# Refining a nanobody against a GNAT family acetyltransferase

The target is a GNAT family acetyltransferase, a type of enzyme that typically transfers acetyl groups from acetyl-CoA. The site addressed here spans a group of strands, their adjoining loops and two helical segments.

Target sequence: MDERHRVDGRQDGELTDVGQRSDAEQLSAILVDGRRAGLTAYRDRGEQRVFFHTETDDAFAGRGLAGELVRQALADVRASGKRIVPVCPYVASYLERHDGFAGITDPVTPDVLAWLEEQLT

Starting nanobody: EVQLVESGGGLVQPGGSLRLSCAASGFTFSGSPSSWVRQAPGKGLEWIGRIFNPEIAAYNPSLKSLVTISRDNSKNTLYLQMNSLRAEDTATYYCARPVYMRGLTTYWGQGTTVTVSS

Predicted structure:
């Protein structure tokens, strides 16, 4: 089941950037003018969403898209009643700078990492 | 354009050590996991390990005692440190990186050859 989750970024009534989550691809993305400008990939381990890979398109560098992407992805974890495991350094760094998700963040453990490696092979 | 270039290979004596480098252009290592893989002559690919961030890596259990993967984000470079090398470690060593923005394509470098011989 593919479920899309959007965040409206319009300034003049037209969409300029949009957050989108894809259950089929197991990632959250940020779109600019309908094109993916960044994404953060995850795998769900029970109630844990394990984020392991964040990309942004270099064409959009310096616009704060990685921070906004991560914020939207973590807000979606909260809305889904899940917990965050920040294997990805962008997600970990965001959590160091922003306290709002500390209550739903779990540590990266050896068990999670072993499980994650099985998911990626 | 995404490019990975391995270097640091060469001839080394048994028991020696070698550090391989993988320089990246067209992307940065900081947000995405990256892997080292090797291929001995006439053999299949053997996964060595994957690094998720500077402090978190997973390794092939049979190689864990011999190798360390690290990265230097300021140089956009991935490293493979190999110690106590043996003849069976003779192989071409590749770095690899998945890219999800391009339909989950894995990019590979050209490889660097390590020969362990007296």
């Amino acid at each position: 089941m593919d479920e899309r989750h959007r965040v409206d970024g319009r300034q003049d009534g037209e969409l300029t950037d949009v957050g989108q989550r894809s259950d089929a691809e197991q990632l959250s993305a940020i779109l600019v003018d309908g094109r993916r400008a960044g994404l953060t990939a995850y795998r769900d381990r029970g109630e844990q969403r394990v984020f392991f890979h964040t990309e942004t398109d270099d064409a959009f560098a310096g616009r704060g898209l990685a921070g906004e992407l991560v914020r939207q992805a973590l807000a979606d974890v909260r809305a889904s009643g899940k917990r965050i495991v920040p294997v990805c350094p962008y997600v970990a760094s965001y959590l160091e700078r922003h306290d709002g998700f500390a209550g739903i963040t779990d540590p990266v453990t050896p068990d999670v990492l072993a499980w994650l490696e099985e998911q990626l092979t | 354009e995404v490019q990975l270039v391995e270097s640091g290979g060469g001839l080394v004596q048994p028991g020696g050590s070698l550090r391989l480098s993988c320089a990246a252009s067209g992307f940065t290592f900081s947000g995405s996991p990256s892997s080292w893989v090797r291929q001995a002559p006439g053999k299949g690919l053997e996964w060595i390990g994957r690094i998720f961030n500077p402090e978190i890596a997973a390794y092939n259990p049979s190689l864990k005692s011999l190798v360390t993967i690290s990265r230097d984000n300021s140089k956009n470079t991935l490293y493979l440190q190999m110690n106590s090398l043996r003849a069976e470690d003779t192989a071409t060593y590749y770095c690899a990186r998945p890219v999800y923005m391009r339909g989950l394509t894995t990019y590979w470098g050209q490889g660097t050859t390590v020969t362990v011989s007296s």

Residues are numbered sequentially along each chain, not by an antibody scheme. Every structure and effect on binding below is a computed prediction, plausible but unmeasured.

At the start, the binder's CDR3 loop lies on the strands bearing target L39 and E55, with CDR1 alongside at target T54. CDR2 faces the helix bearing target L113, E117 and L120. Each variant is made from the best design so far, the incumbent, and compared with it.

## The CDR2 patch and the strand beside CDR1

The first variant combines F52Y and E55D in CDR2 and ranks about level with the starting design, which remains the incumbent. Binder F52 nestles among target F52, V87, L116 and L120, whereas the tyrosine rests against E117 and L120. Binder position 55 makes no steady contact in either form. The pose shifts, trading the backbone hydrogen bond from binder G31 to target T54 for bonds from binder G26 and T28 to target D58 and T56. Gains and losses may roughly cancel.

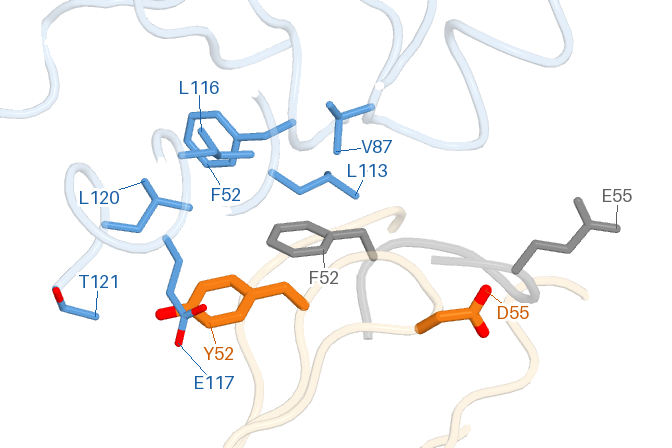
F52Y and E55D with target F52, V87, E117 and L120, showing old side chains in gray, new ones in orange and target residues in blue. Here and below, any dashes link polar atoms that lie close in one sampled model; the discussion ignores those that don't recur across predictions.

With G31S in CDR1, N53S in CDR2 and V99H in CDR3, the design ranks lower. In the incumbent, binder G31 bonds to target T54, binder N53 hydrogen-bonds to the backbone of target V87, and binder V99 grazes target E55. Serine may be too short to replace N53, but the variant has no reliable pose in which to check this.

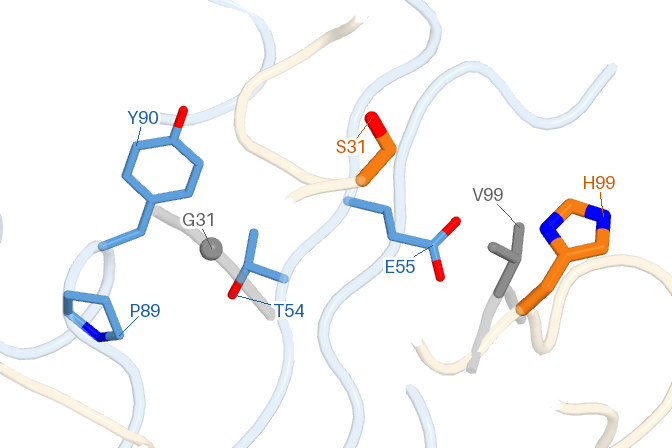
G31S and V99H, laid onto the incumbent's pose, with target T54, E55, P89 and Y90.

S32T in CDR1, joined by R50V and N53R in CDR2, ranks far lower, and its placement is uncertain. Binder S32 only brushes the target, but R50 forms a salt bridge with target E117 and leans on L120. Valine has neither the charge nor the reach for that role, although the bulky arginine at binder position 53 could also contribute.

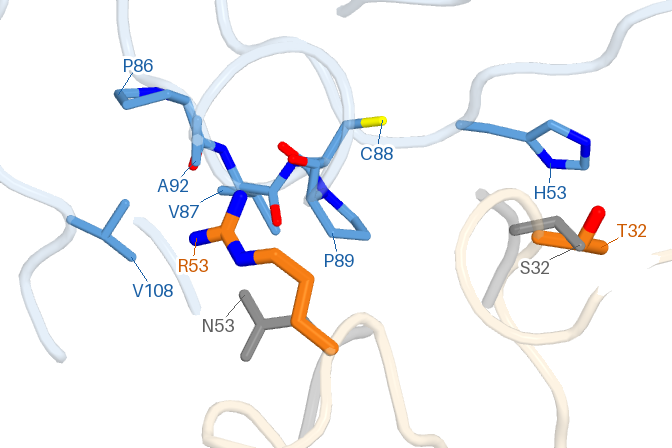
N53R and S32T, overlaid on the incumbent's pose, with target H53, V87 and P89.

## Around target E117 and the strand face

Under G31E and R50N, the modelled interface deteriorates sharply, leaving no dependable pose. Asparagine cannot supply the positive charge that binder R50 offers target E117, and glutamate adds bulk where binder G31 meets the target backbone. Their effects cannot be separated.

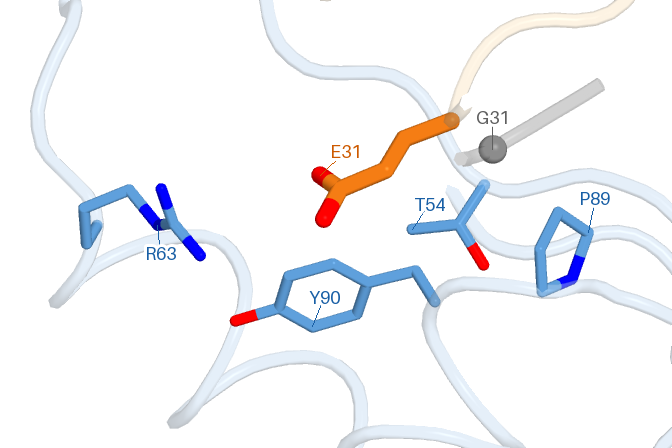
G31E with target T54, R63, P89 and Y90.

A variant carrying G31A and S32N in CDR1 and Y100R in CDR3 ranks far lower and cannot be placed with confidence. Binder Y100 covers target L39, A41, F52 and H53 and makes a backbone hydrogen bond with target E55. Arginine plausibly suits this largely nonpolar, aromatic surface poorly, though the CDR1 mutations may matter too.

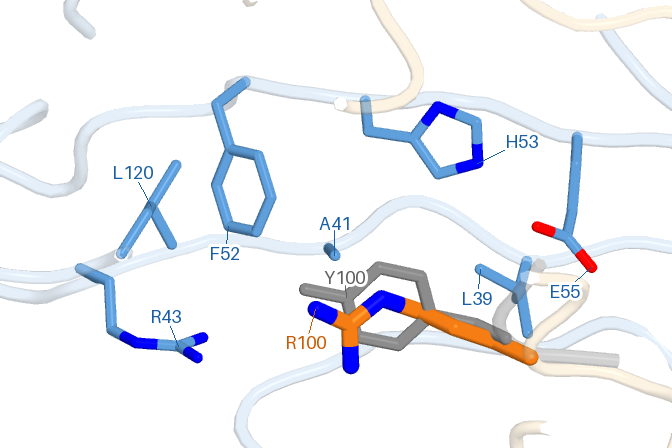
Y100R with target L39, A41, F52, H53 and E55.

R50L with V99D sends the design far lower in rank, again without a trustworthy pose. Leucine gives up the salt bridge to target E117, while aspartate puts a negative charge where binder V99 skims the acidic target E55. Both lost attraction and new repulsion are possible causes.

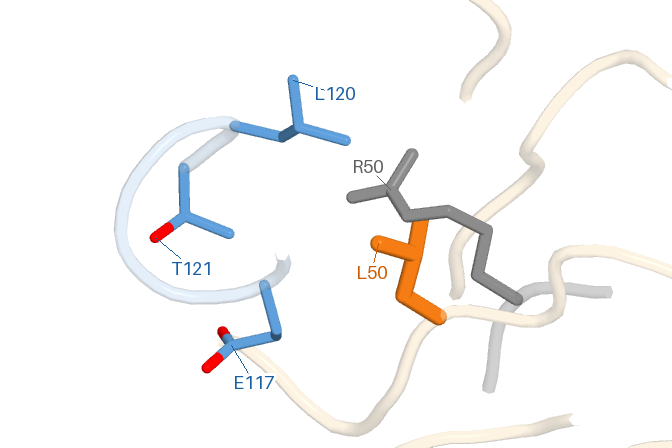
R50L with target E117, L120 and T121.

When F52Y is paired with A57T in CDR2, the modelled interface improves, and this variant becomes the incumbent. Binder Y52 keeps the phenylalanine's contacts with target F52, V87, L116 and L120, and adds packing and a hydrogen bond to E117. Binder position 57 has no steady contact before or after. Tyrosine seems to suit a nonpolar patch with an acidic rim, yet it brought no gain alongside E55D, where the pose shifted, so any benefit appears to depend on context.

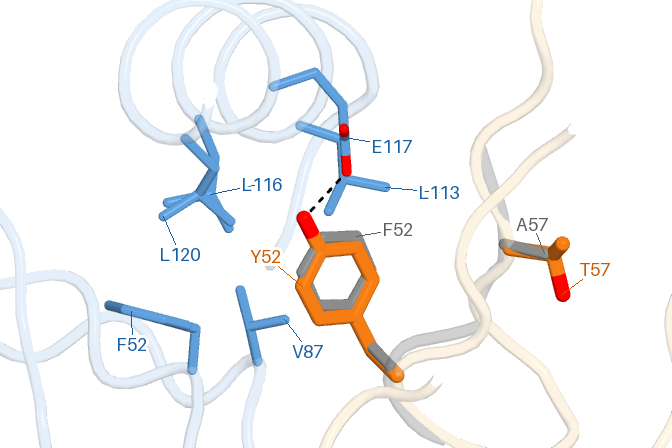
F52Y and A57T with target F52, V87, L116, E117 and L120.

## CDR1 near target P89

S30M, G31D and S34M, all in CDR1, rank higher together and are carried forward. Binder S30 had hydrogen-bonded to target Y90, and G31 to the target T54 backbone. Now M30 merely grazes target P89, D31 lightly meets T54, P89 and Y90, and position 34 still has no steady partner. Binder P33 moves from target H53 onto P89, while binder S32 and R50 lose their packing on H53 and L120, respectively. These contacts do not readily explain the gain.

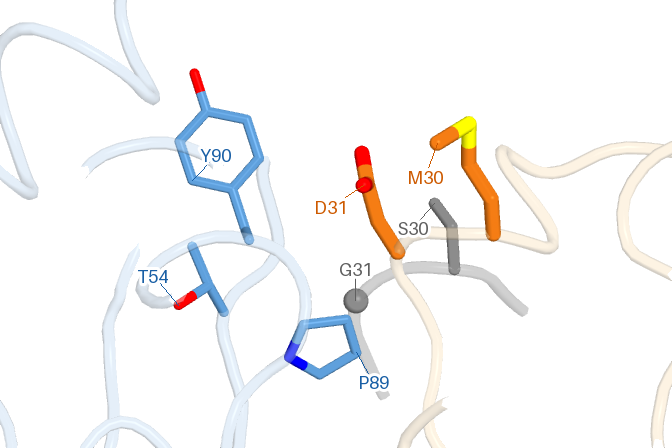
G31D and S30M with target T54, P89 and Y90.

P33L plus R50E makes the modelled interface deteriorate severely, and no clear pose emerges. Leucine replaces the rigid proline ring that rests on target P89, and glutamate reverses the charge facing target E117. Turning a salt bridge into a repulsive pair is a likely contributor.

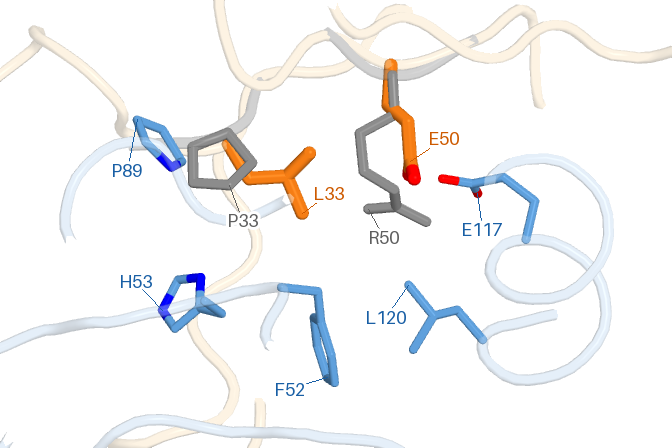
P33L and R50E, placed on the incumbent's pose, with target H53, P89, E117 and L120.

## CDR3 across the strands

The CDR3 pair P98L and M101F ranks far lower. Binder M101 lies along target R36 to L39 and E55 to D57, with a backbone hydrogen bond to E55. Phenylalanine keeps those neighbours but loses the bond. Binder position 98 touches the target only lightly either way, though removing its proline could alter the loop's shape.

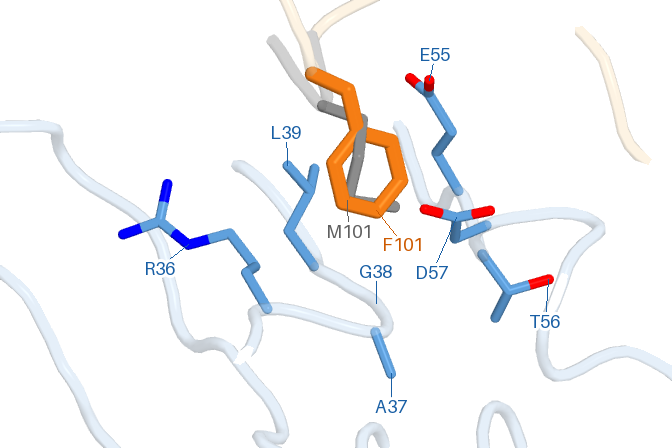
M101F with target R36 to L39 and E55 to D57.

Combining M101F with the CDR1 reversion M30S also ranks far lower. This time the backbone bond survives, but the ring loses contact with target L39 and T56. Binder position 30 still just brushes target P89. The lost bond therefore cannot explain both results. A more consistent inference is that flexible methionine fits these strands better than a rigid ring.

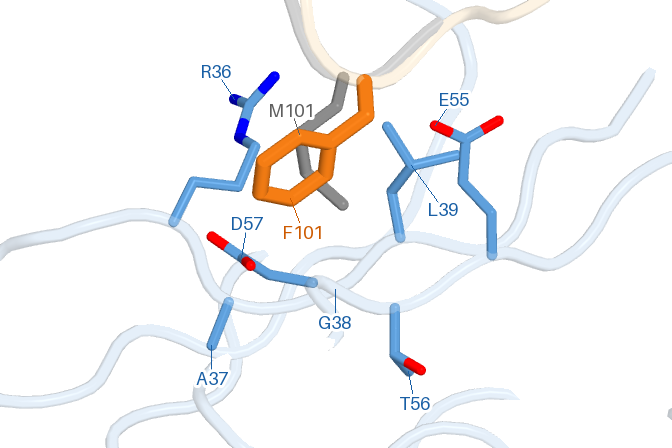
M101F with target R36, G38, L39, E55 and T56.

With A58M in CDR2 and Y100N in CDR3, the modelled interface deteriorates greatly, and the binder's position becomes uncertain. Binder A58 sits against target L113 and E117, where methionine may lack room. Asparagine, meanwhile, removes the broad ring that covers target L39, F52 and H53.

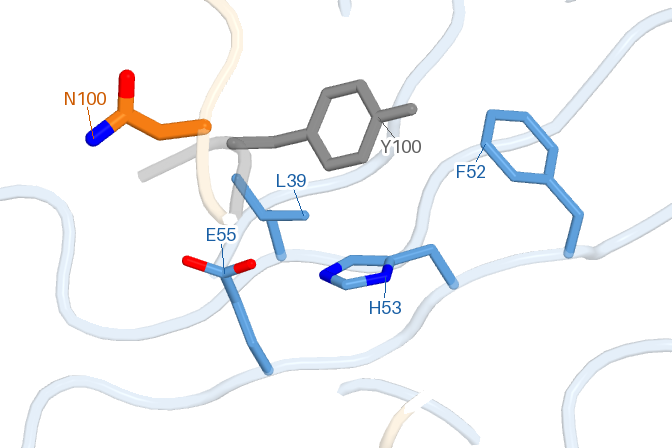
Y100N, superimposed on the incumbent's pose, with target L39, F52, H53 and E55.

## Binder position 31 and the helix at target Y90

D31I and R50H yield a variant that ranks far lower, with no settled pose. Binder D31 has only glancing contacts to lose, whereas the shorter, mostly neutral histidine is unlikely to maintain the salt bridge to target E117. This fits the other R50 replacements, although none is tested alone.

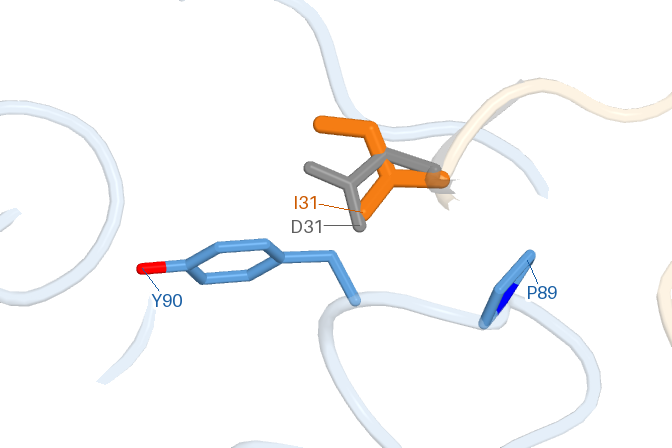
D31I, laid onto the incumbent's pose, with target P89 and Y90.

D31Y, together with T106I in CDR3, improves the modelled interface, and both mutations join the incumbent. Where aspartate hardly reached them, binder Y31 packs against target P89 and Y90, and binder R50 adds packing to its salt bridge with E117. Binder position 106 forms no steady contact in either design. Aromatic rings pair well with proline and tyrosine, which suggests a role for Y31, but an indirect effect of T106I cannot be excluded.

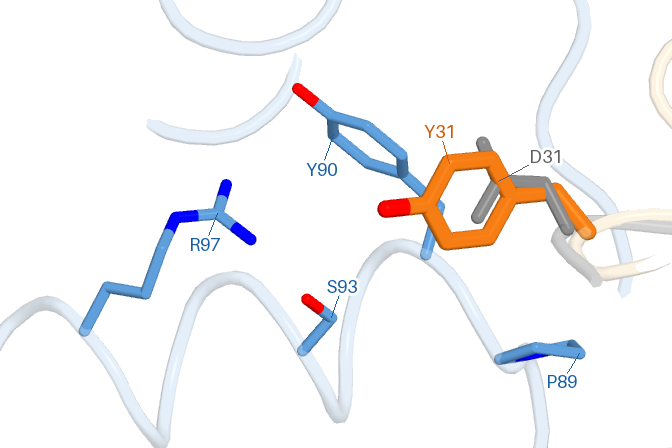
D31Y with target P89, Y90, S93 and R97.

G26Y and Y31M in CDR1, combined with Y100W, rank lower. Binder position 26 loses its faint contact with target D58, while M31 still lies on P89 and Y90. Tryptophan keeps target F52 and H53 but exchanges L39 for L120. Binder positions 100 and 101 both lose their backbone bonds to target E55, and binder R50 and Y52 lose some packing. A new salt bridge from binder R97 to target E55 apparently does not compensate.

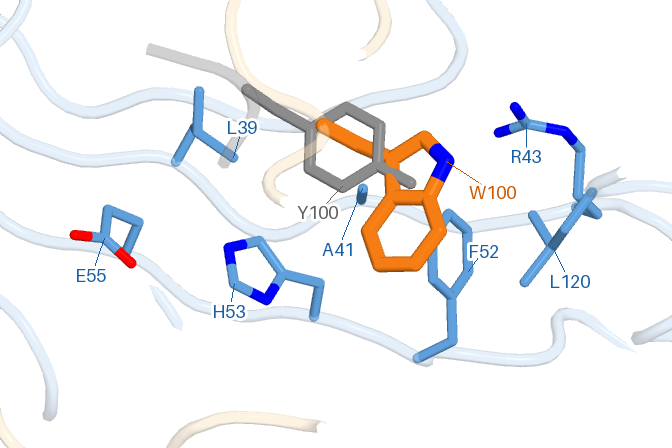
Y100W with target L39, F52, H53, E55 and L120.

On introducing Y31F and V99H, the modelled interface deteriorates. Binder F31 still rests on target P89 and Y90, and H99 gains a hydrogen bond to target E55, which valine only grazed. However, binder M101 loses contact with target T56. That loss or the missing tyrosine hydroxyl may matter, but the contacts do not settle the cause.

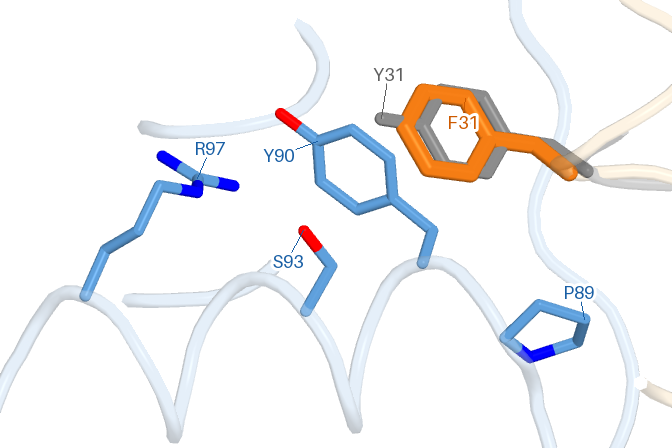
Y31F with target P89, Y90, S93 and R97.

## The interface as a whole

The best design carries S30M, G31Y, S34M, F52Y, A57T and T106I. It ranks far higher than the start, and its interface is predicted with confidence.

Final nanobody: EVQLVESGGGLVQPGGSLRLSCAASGFTFMYSPMSWVRQAPGKGLEWIGRIYNPEITAYNPSLKSLVTISRDNSKNTLYLQMNSLRAEDTATYYCARPVYMRGLTIYWGQGTTVTVSS

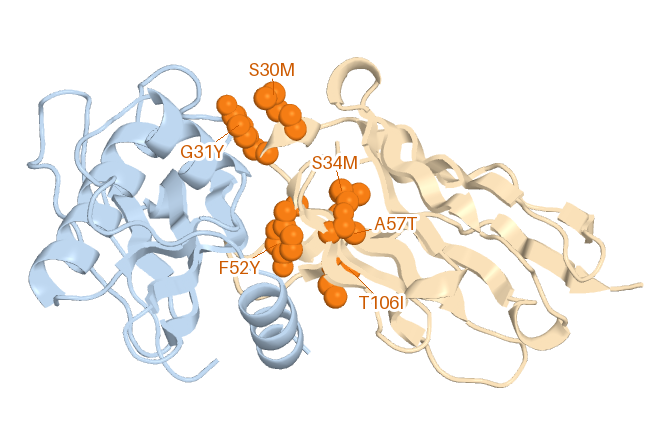
The final complex, with the target in pale blue, the binder in pale orange and side chains that differ from the start as orange spheres.

Around target E117, the predictions favor a long, positive side chain at binder position 50 and a hydrogen-bonding aromatic at 52, where tyrosine also meets target V87, P89 and L113. Binder A58 and framework W47 flank E117, and binder I56 covers target V108 and L113. At the other helix, they favor rings: binder Y31 against target P89 and Y90, and binder P33 against P89. On the strands, they favor tyrosine at binder position 100 and flexible methionine at 101, both with backbone hydrogen bonds to target E55.

The predictions argue against replacing binder R50 or Y100 and against phenylalanine at 101. Because every variant combines mutations, these preferences are inferred from recurring patterns, and the retained changes at binder positions 30, 34, 57 and 106 have no demonstrated benefit of their own.